# Antibody design against an SRPBCC domain-containing protein

The target, an SRPBCC domain-containing protein: MEKMHFSIVIDAPKEKVWKTMLDEDTYRLWTDVFMPGSHYVGEWSEGSKILFLAPDESGKMSGMISRIKENRKYEYVSIEHRGEVEDGKEKEMEWAGALENYTFHEKDDKTEVLVDMDANEEFKEML

The starting antibody Fv, with heavy (H:) and light (L:) chains each numbered sequentially: VH: QVQLQQSGAELVRPGTSVKISCKASGYIPNMPYMGWVKQRPGHGLEWIGDIHIDFDYTNYNEKFKGKATLTADTSSSTAYMQLSSLTSEDSAVYFCATSNYYFEYWGQGTTLTVSS VL: DIQMTQSSSSFSVSLGDRTTITCKASEDIVFGVAWFQQKPGNAPRLLISGFNKLATGVPSRFSGSGSGKDYTLSITSLQTEDVATYYCQQRKNKRVTFGGGTKLEIK

The predicted pose of the binder on its target:
Amino acid sequence: MEKMHFSIVIDAPKEKVWKTMLDEDTYRLWTDVFMPGSHYVGEWSEGSKILFLAPDESGKMSGMISRIKENRKYEYVSIEHRGEVEDGKEKEMEWAGALENYTFHEKDDKTEVLVDMDANEEFKEML
Amino acid sequence: QVQLQQSGAELVRPGTSVKISCKASGYIPNMPYMGWVKQRPGHGLEWIGDIHIDFDYTNYNEKFKGKATLTADTSSSTAYMQLSSLTSEDSAVYFCATSNYYFEYWGQGTTLTVSS
Amino acid sequence: DIQMTQSSSSFSVSLGDRTTITCKASEDIVFGVAWFQQKPGNAPRLLISGFNKLATGVPSRFSGSGSGKDYTLSITSLQTEDVATYYCQQRKNKRVTFGGGTKLEIK
């Protein structure tokens, strides 16, 4: 499984960046650019199941089945991916246990967001 | 084209429970939530909660936790709201409504009268 | 929790007049508010959806405006069928709040 690393600097305090990324209303807004109708069901607290969902072209629900592995508010969140939703049905995948981790560093009144991901070819195509 | 048909009016005694149904028919694209709204006579609209049709995921107004229980049966396209420990304060019209983000299509309402 | 305030509970207006109904949120609303019309004995009807977008089948004399915390519903030529109660609605952080409603009456 490959490791992928991204970073971006955002001109806002880390609390605002965190809330904008994770809160339901703003999550829907920023993710809609990538996949129309994107939303999630579940909670961001540690140990919680969370589904990242969007309708496919036929209007059937698809997405990711995940668990929140770690949540250090305004600093770090670790998302463990378990499987897929396809045609409204849950399916565990071979890449179960793949992590998507977000680190929030405040620096000079800006926020650096570091993204560390486990990926393989199948997971990359899904993204 | 979307139609939401709610169960009929209920007249019940205090302390009992009631279950109101909301059956969806027609095409409902990108409306994963069924919401429930209370309206007492002469009052405004009060959100009770909503349920994700496909995944039995609920959001409740804190005021209605313990009062309302939302469920859904995806195979019959029917959502349910159970109200427990009824009092006269629960006498109202209850609406279901489909939602992606805002309540777009509404049922006709179900009148509940709690009378001693 | 976000508070939604409709400052007027009722208006008396003349047919053909332009009228406005306001709604103020206690916090910024990302998608804006929705506006609903409700006539006695009926379910609410969606008029304006997010980003002040006119809902399908709603007459063009209705319009929404505003952003952030301050939102306005306008009716540019009031007709008898527009006599109703009007509500705004927001959703933030999985919670929904309605404004208290504004009733339009005929003089």
């Amino acid at each position: 499984m490959e490791k992928m690393h991204f970073s971006i600097v955002i001109d806002a305090p880390k609390e605002k960046v965190w809330k904008t990324m994770l809160d339901e209303d703003t999550y829907r807004l920023w993710t809609d650019v990538f996949m129309p109708g994107s939303h999630y069901v579940g909670e961001w607290s540690e140990g919680s199941k969370i589904l990242f969902l969007a309708p496919d072209e036929s209007g059937k629900m698809s997405g990711m089945i995940s668990r929140i592995k770690e949540n250090r508010k305004y600093e770090y969140v670790s998302i463990e991916h378990r499987g897929e939703v396809e045609d409204g049905k849950e399916k565990e995948m071979e890449w179960a246990g793949a992590l998507e981790n977000y680190t929030f560093h405040e620096k000079d009144d800006k926020t650096e967001v570091l993204v560390d991901m486990d990926a393989n070819e199948e997971f990359k195509e899904m993204l | 084209q979307v139609q939401l048909q709610q169960s009929g009016a209920e007249l019940v005694r205090p302390g009992t429970s009631v279950k109101i149904s909301c059956k969806a028919s027609g095409y409902i694209p990108n409306m994963p939530y069924m919401g429930w709204v209370k309206q007492r006579p002469g009052h405004g609209l009060e959100w009770i909660g909503d349920i994700h049709i496909d995944f039995d995921y609920t959001n409740y107004n804190e005021k209605f936790k313990g009062k309302a229980t939302l469920t859904a049966d995806t195979s019959s396209s029917t959502a349910y709201m159970q109200l427990s420990s009824l009092t006269s304060e629960d006498s109202a019209v209850y609406f279901c409504a489909t939602s992606n983000y805002y309540f777009e299509y509404w049922g006709q309402g179900t009148t509940l009268t709690v009378s001693s | 929790d976000i508070q939604m305030t409709q400052s007027s509970s009722s208006f008396s207006v003349s047919l053909g007049d332009r009228t406005t109904i306001t709604c103020k949120a206690s916090e910024d609303i990302v998608f804006g508010v929705a506006w609903f019309q409700q006539k006695p004995g009926n379910a609410p009807r969606l008029l304006i959806s997010g980003f002040n977008k006119l809902a399908t089948g709603v007459p063009s004399r209705f319009s929404g405006s505003g952003s952030g915390k301050d939102y306005t519903l306008s009716i540019t030529s009031l007709q008898t069928e527009d006599v109703a109660t009007y509500y705004c609605q927001q959703r933030k952080n999985k919670r929904v709040t309605f404004g208290g409603g504004t009733k339009l009456e005929i003089k």

All structures and binding effects here are computed, not measured.

## L:V30L

Is L:V30L expected to enhance or reduce affinity? To reduce it, so the starting design remains the template, the best design so far. In CDR-L1, L:Val30 rests against Thr26 of a target helix. With leucine, the complex cannot be modelled reliably. Leucine's branch, one carbon farther out, may fit poorly here, though no contacts are available to confirm that.

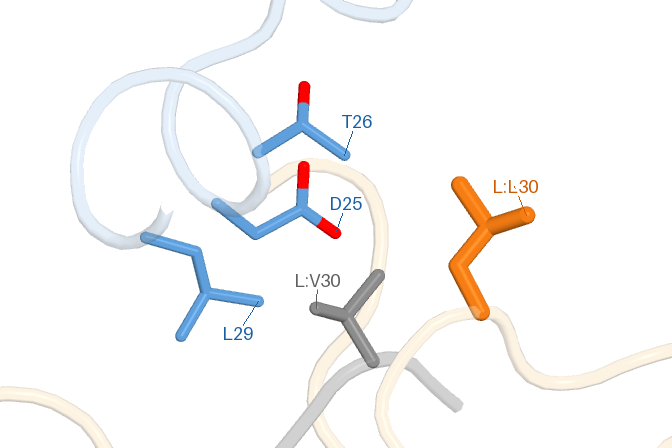
L:V30L near target Asp25, Thr26 and Leu29, with the old side chain gray, the new one orange and target residues blue. Throughout, dashed lines are the polar contacts of just the one model drawn; only those that persist from model to model count as bonds in the text.

## H:M31Y

What does H:M31Y do to predicted affinity? Nothing meaningful, and the template stays. H:Met31 in CDR-H1 has no lasting contact, whereas tyrosine lies against the target's Arg28 and Gly37 and hydrogen-bonds to Asp32. H:Pro32 also reaches target Met61, but L:Phe31 loses Arg28. The gains may be offset, and new contacts alone do not guarantee improvement.

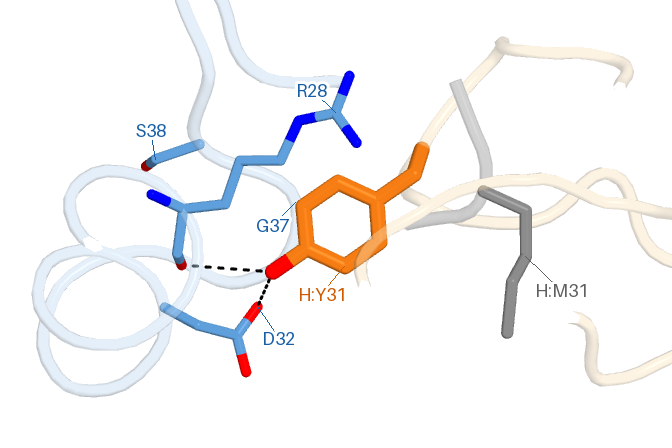
H:M31Y near target Arg28, Asp32 and Gly37, with the old binder superimposed on the new pose.

## H:D54E

How would H:D54E change the interaction with the target? It likely would not, so it is set aside. H:Asp54 in CDR-H2 only grazes the target's Met61, and the longer glutamate grazes Gly88 as well. Neither acid finds a charged partner, which probably makes the extra reach unimportant.

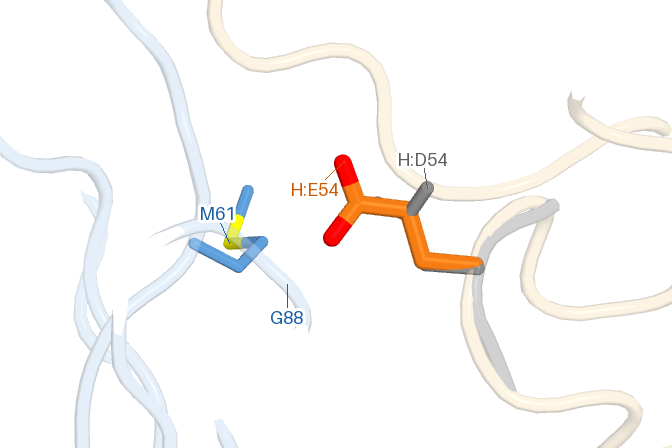
H:D54E near target Met61 and Gly88.

## L:N93Y

Should we expect L:N93Y to raise or lower affinity? To lower it sharply, and the template stands. L:Asn93 in CDR-L3 only brushes the target's Asp23 and Glu24, yet tyrosine leaves no trustworthy model of the complex. Perhaps the bulky ring disturbs a loop whose L:Arg91 and L:Lys94 form salt bridges with the target. A lightly touching residue is not necessarily free to change.

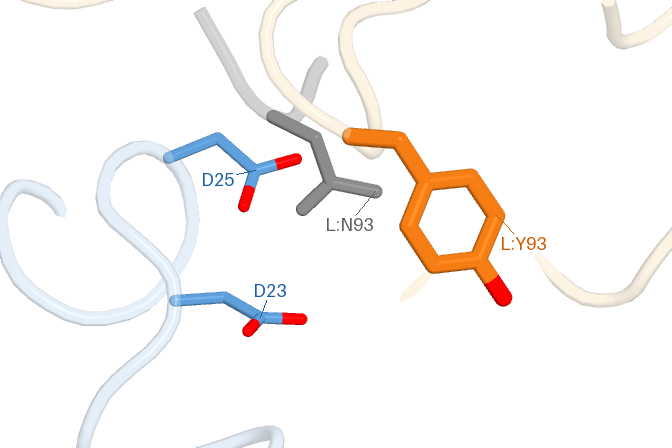
L:N93Y near target Asp23 and Asp25.

## H:Y57I

What does H:Y57I do to the computed affinity? It lowers it greatly, so tyrosine stays. H:Tyr57 in CDR-H2 covers the target's Val41 and Gly42, where a strand runs into a loop, and hydrogen-bonds to Glu43. Isoleucine gives no dependable pose. It removes both ring and hydroxyl, so this trial alone cannot tell us which matters.

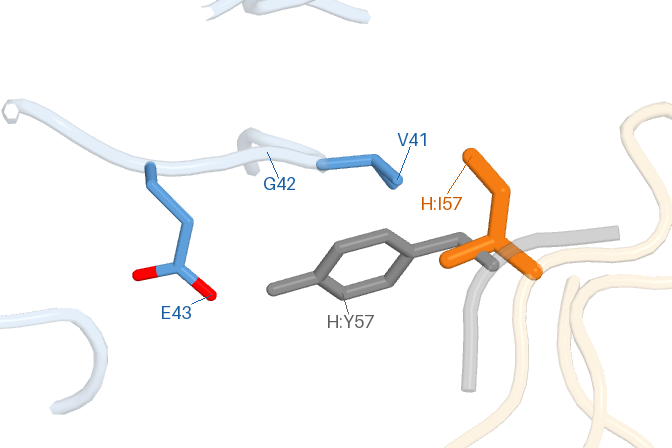
H:Y57I near target Val41, Gly42 and Glu43.

## H:Y57F

How would H:Y57F alter the modelled interaction? Hardly at all, and the template keeps tyrosine. Phenylalanine gives up the hydrogen bond to the target's Glu43 but still covers Val41 and Gly42. Set beside isoleucine, this suggests that the ring is what counts. Glycine has no side chain, so a flat ring can lie close to its backbone.

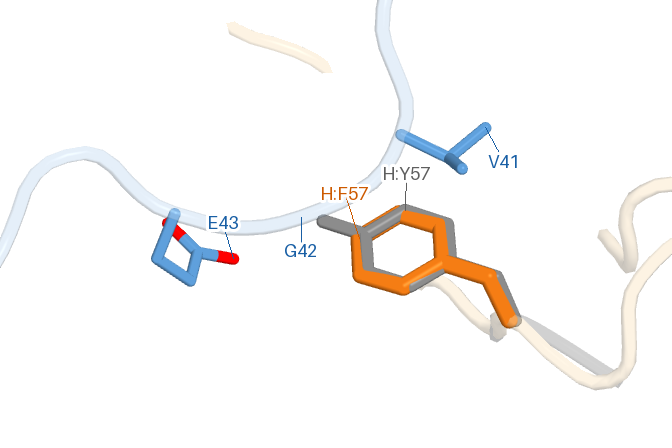
H:Y57F near target Val41, Gly42 and Glu43.

## L:F31M

Is L:F31M predicted to enhance or reduce affinity? To enhance it, and this design becomes the template. L:Phe31 in CDR-L1 leans on Arg28 and Leu29 of the target helix. Methionine keeps Leu29 and trades Arg28 for Asp25, one helical turn from Leu29. A nonpolar side chain with more flexibility may follow this surface better than a rigid ring.

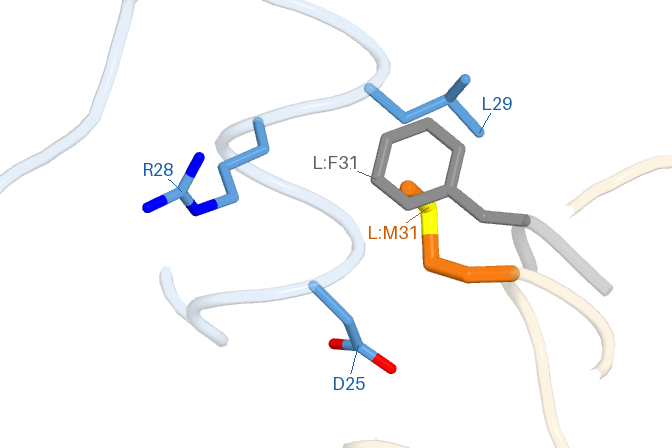
L:F31M near target Asp25, Arg28 and Leu29.

## H:P29F

What does H:P29F do to expected affinity? It leaves it steady, and proline stays. H:Pro29 in CDR-H1 makes no consistent contact, while phenylalanine reaches the target's Gly59. This isolated touch, apparently at the rim of the site, seems to add little.

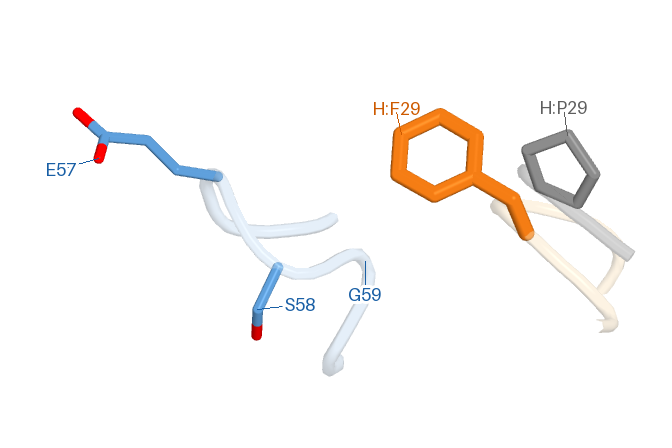
H:P29F near target Glu57, Ser58 and Gly59.

## L:K94N

How would L:K94N affect the interaction? It is predicted to weaken it, so lysine remains. L:Lys94 in CDR-L3 rests against the target's Glu24 and hydrogen-bonds to it through its own backbone. It also bonds to the backbone of Gly42 and forms a salt bridge with Glu43.

Asparagine, shorter and uncharged, only rests against Glu24. The H:Tyr57 bond to Glu43 and the L:Arg91 salt bridge with Glu24 disappear too. Lysine's length and charge probably tie together two acidic parts of the target.

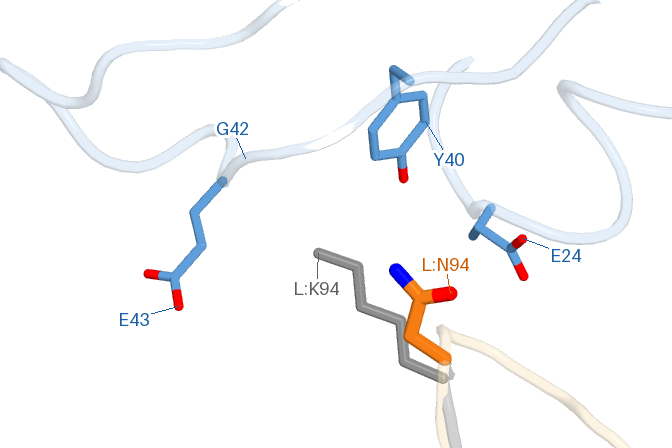
L:K94N near target Glu24, Gly42 and Glu43.

## L:V30H

Is L:V30H expected to help or hurt affinity? Neither, and valine stays. Histidine exchanges valine's contact with the target's Thr26 for a hydrogen bond to Asp25, apparently an even trade. Since histidine is larger than valine, bulk alone is unlikely to explain leucine's earlier result. Shape or polarity may matter, although the template has also changed since then.

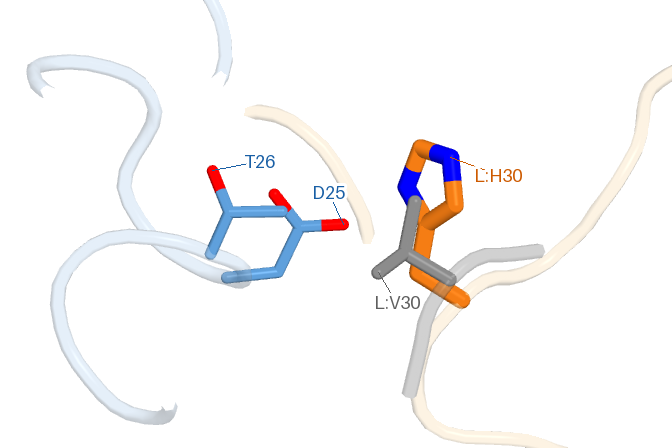
L:V30H near target Asp25 and Thr26.

## H:N30T

What does H:N30T do to modelled affinity? Very little, so it is not kept. H:Asn30 in CDR-H1 skims the target's Gly37 and Pro55, and threonine skims only Pro55. Both are small polar residues, and neither seems to contribute much here.

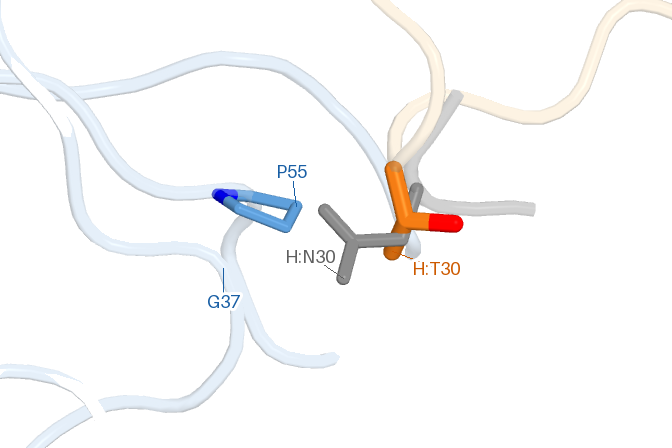
H:N30T near target Gly37 and Pro55.

## H:Y33N

How would H:Y33N change predicted binding? Not appreciably, and the template is unchanged. H:Tyr33 in CDR-H1 lightly touches the target's Glu24, Arg28 and the stretch from His39 to Val41, while asparagine holds no steady contact.

The surroundings rearrange. Hydrogen bonds from H:His52 to target His39 and from H:Asn100 to Arg28 are lost, as is the contact of H:Phe55 with Met61. Meanwhile H:Phe55 meets Glu90, H:Tyr57 settles against Glu43 and H:Tyr101 reaches Glu24. These shifts may roughly cancel.

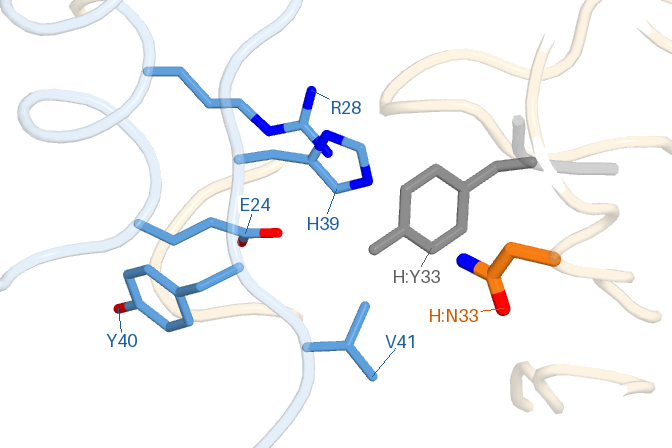
H:Y33N near target Glu24, Arg28, His39, Tyr40 and Val41.

## H:H52Y

Should H:H52Y be expected to raise or lower affinity? To raise it greatly, and it joins L:F31M in the template. H:His52 in CDR-H2 hydrogen-bonds to the target's His39 and touches Val41. Tyrosine retains both interactions and also presses against His39 and Leu53. Its larger ring plausibly covers these strands more fully while still offering a polar group.

Farther away, H:Tyr101 gains target Glu24, L:Val30 gains Asp25 and L:Lys92 forms a salt bridge with Asp25, although H:Phe55 loses Met61. Some of the benefit may therefore come from better seating of the whole antibody.

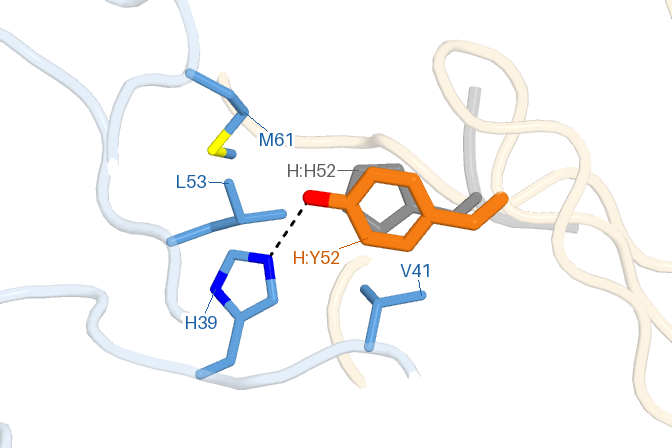
H:H52Y near target His39, Val41, Leu53 and Met61.

## L:M31L

What does L:M31L do to predicted affinity? Nothing of note, so methionine stays. Leucine touches the same target residues, Asp25 and Leu29. Sulfur thus seems unnecessary, and the earlier gain over phenylalanine may reflect a preference for a medium-sized, nonaromatic, hydrophobic side chain.

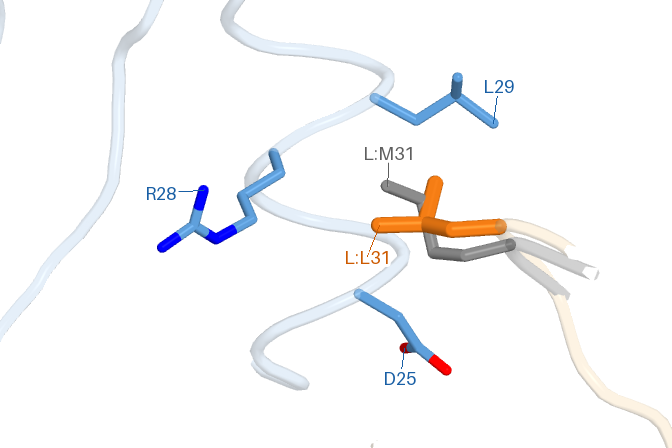
L:M31L near target Asp25, Arg28 and Leu29.

## L:F51L

How would L:F51L change the computed interaction? It would leave it about the same, and phenylalanine is retained. L:Phe51 in CDR-L2 touches the target's Leu29, and the smaller leucine loses that contact. It appears dispensable, perhaps because L:Met31 also covers Leu29.

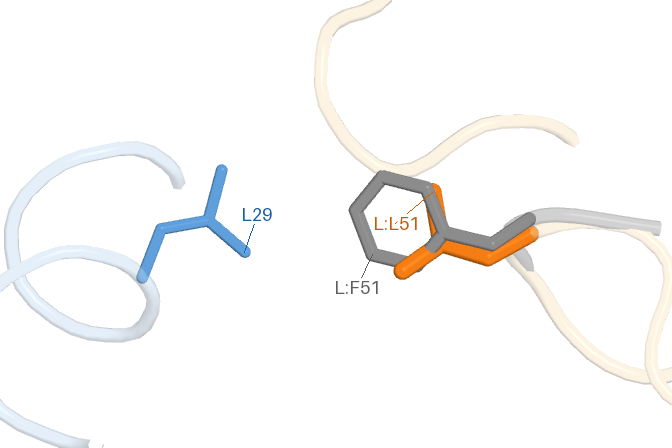
L:F51L near target Leu29.

## H:N100L

Is H:N100L expected to enhance or reduce affinity? To reduce it, so asparagine stays. H:Asn100 in CDR-H3 hydrogen-bonds to the target's Arg28 through both backbone and side chain. Leucine keeps the backbone bond and touches His39, but its side chain cannot hydrogen-bond. H:Tyr101 also loses Glu24, and the salt bridge between L:Lys92 and Asp25 breaks. The cost probably reflects these losses together, since a bond to Arg28 vanished without penalty in H:Y33N.

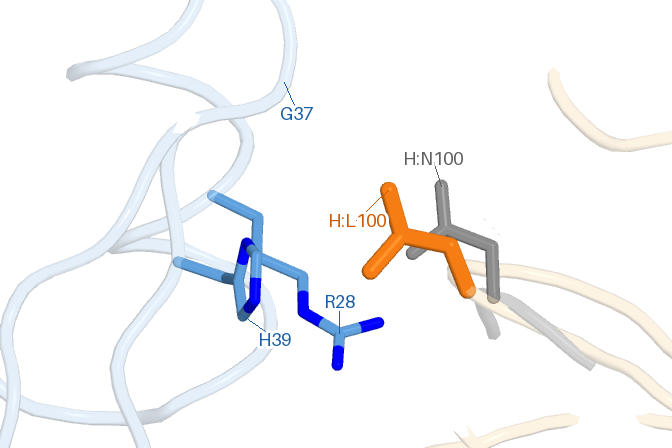
H:N100L near target Arg28, Gly37 and His39.

## The best design

The best design carries L:F31M and H:H52Y. It is predicted to bind far better than the starting antibody, and its interface is modelled with confidence.

Its sequence: VH: QVQLQQSGAELVRPGTSVKISCKASGYIPNMPYMGWVKQRPGHGLEWIGDIYIDFDYTNYNEKFKGKATLTADTSSSTAYMQLSSLTSEDSAVYFCATSNYYFEYWGQGTTLTVSS VL: DIQMTQSSSSFSVSLGDRTTITCKASEDIVMGVAWFQQKPGNAPRLLISGFNKLATGVPSRFSGSGSGKDYTLSITSLQTEDVATYYCQQRKNKRVTFGGGTKLEIK

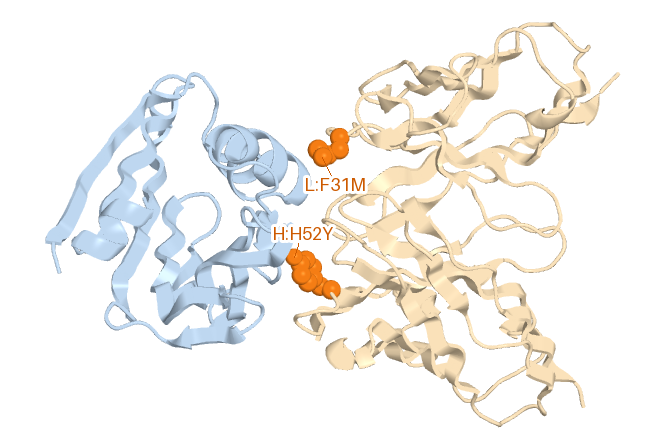
The final complex, with the target pale blue, the binder pale orange and the side chains that differ from the start as orange spheres.

## What this target wants from a binder

Over the target's strands, the predictions favor aromatic rings from CDR-H2: tyrosine at H:52 against His39, Val41 and Leu53, and tyrosine or phenylalanine at H:57 over Val41 and Gly42. H:Phe55 covers Leu51, Leu53 and Val85, though no trial tests it.

Along the helix, they favor methionine or leucine at L:31, valine or histidine at L:30, and a hydrogen-bonding asparagine at H:100 facing Arg28, beside the untested H:Tyr101. The acidic residues appear to want positive partners. L:Lys94 meets Glu43 and is the one tested directly, while L:Arg91 pairs with Glu24 and L:Lys92 with Asp25.

The predictions argue against losing the ring at H:57, replacing L:Lys94 with a short neutral residue, placing tyrosine at L:93, or placing leucine at L:30 or H:100. The changes tried in CDR-H1 and at H:54 and L:51 make little predicted difference. The gains come from refitting side chains that already lie against the target's helix and strands.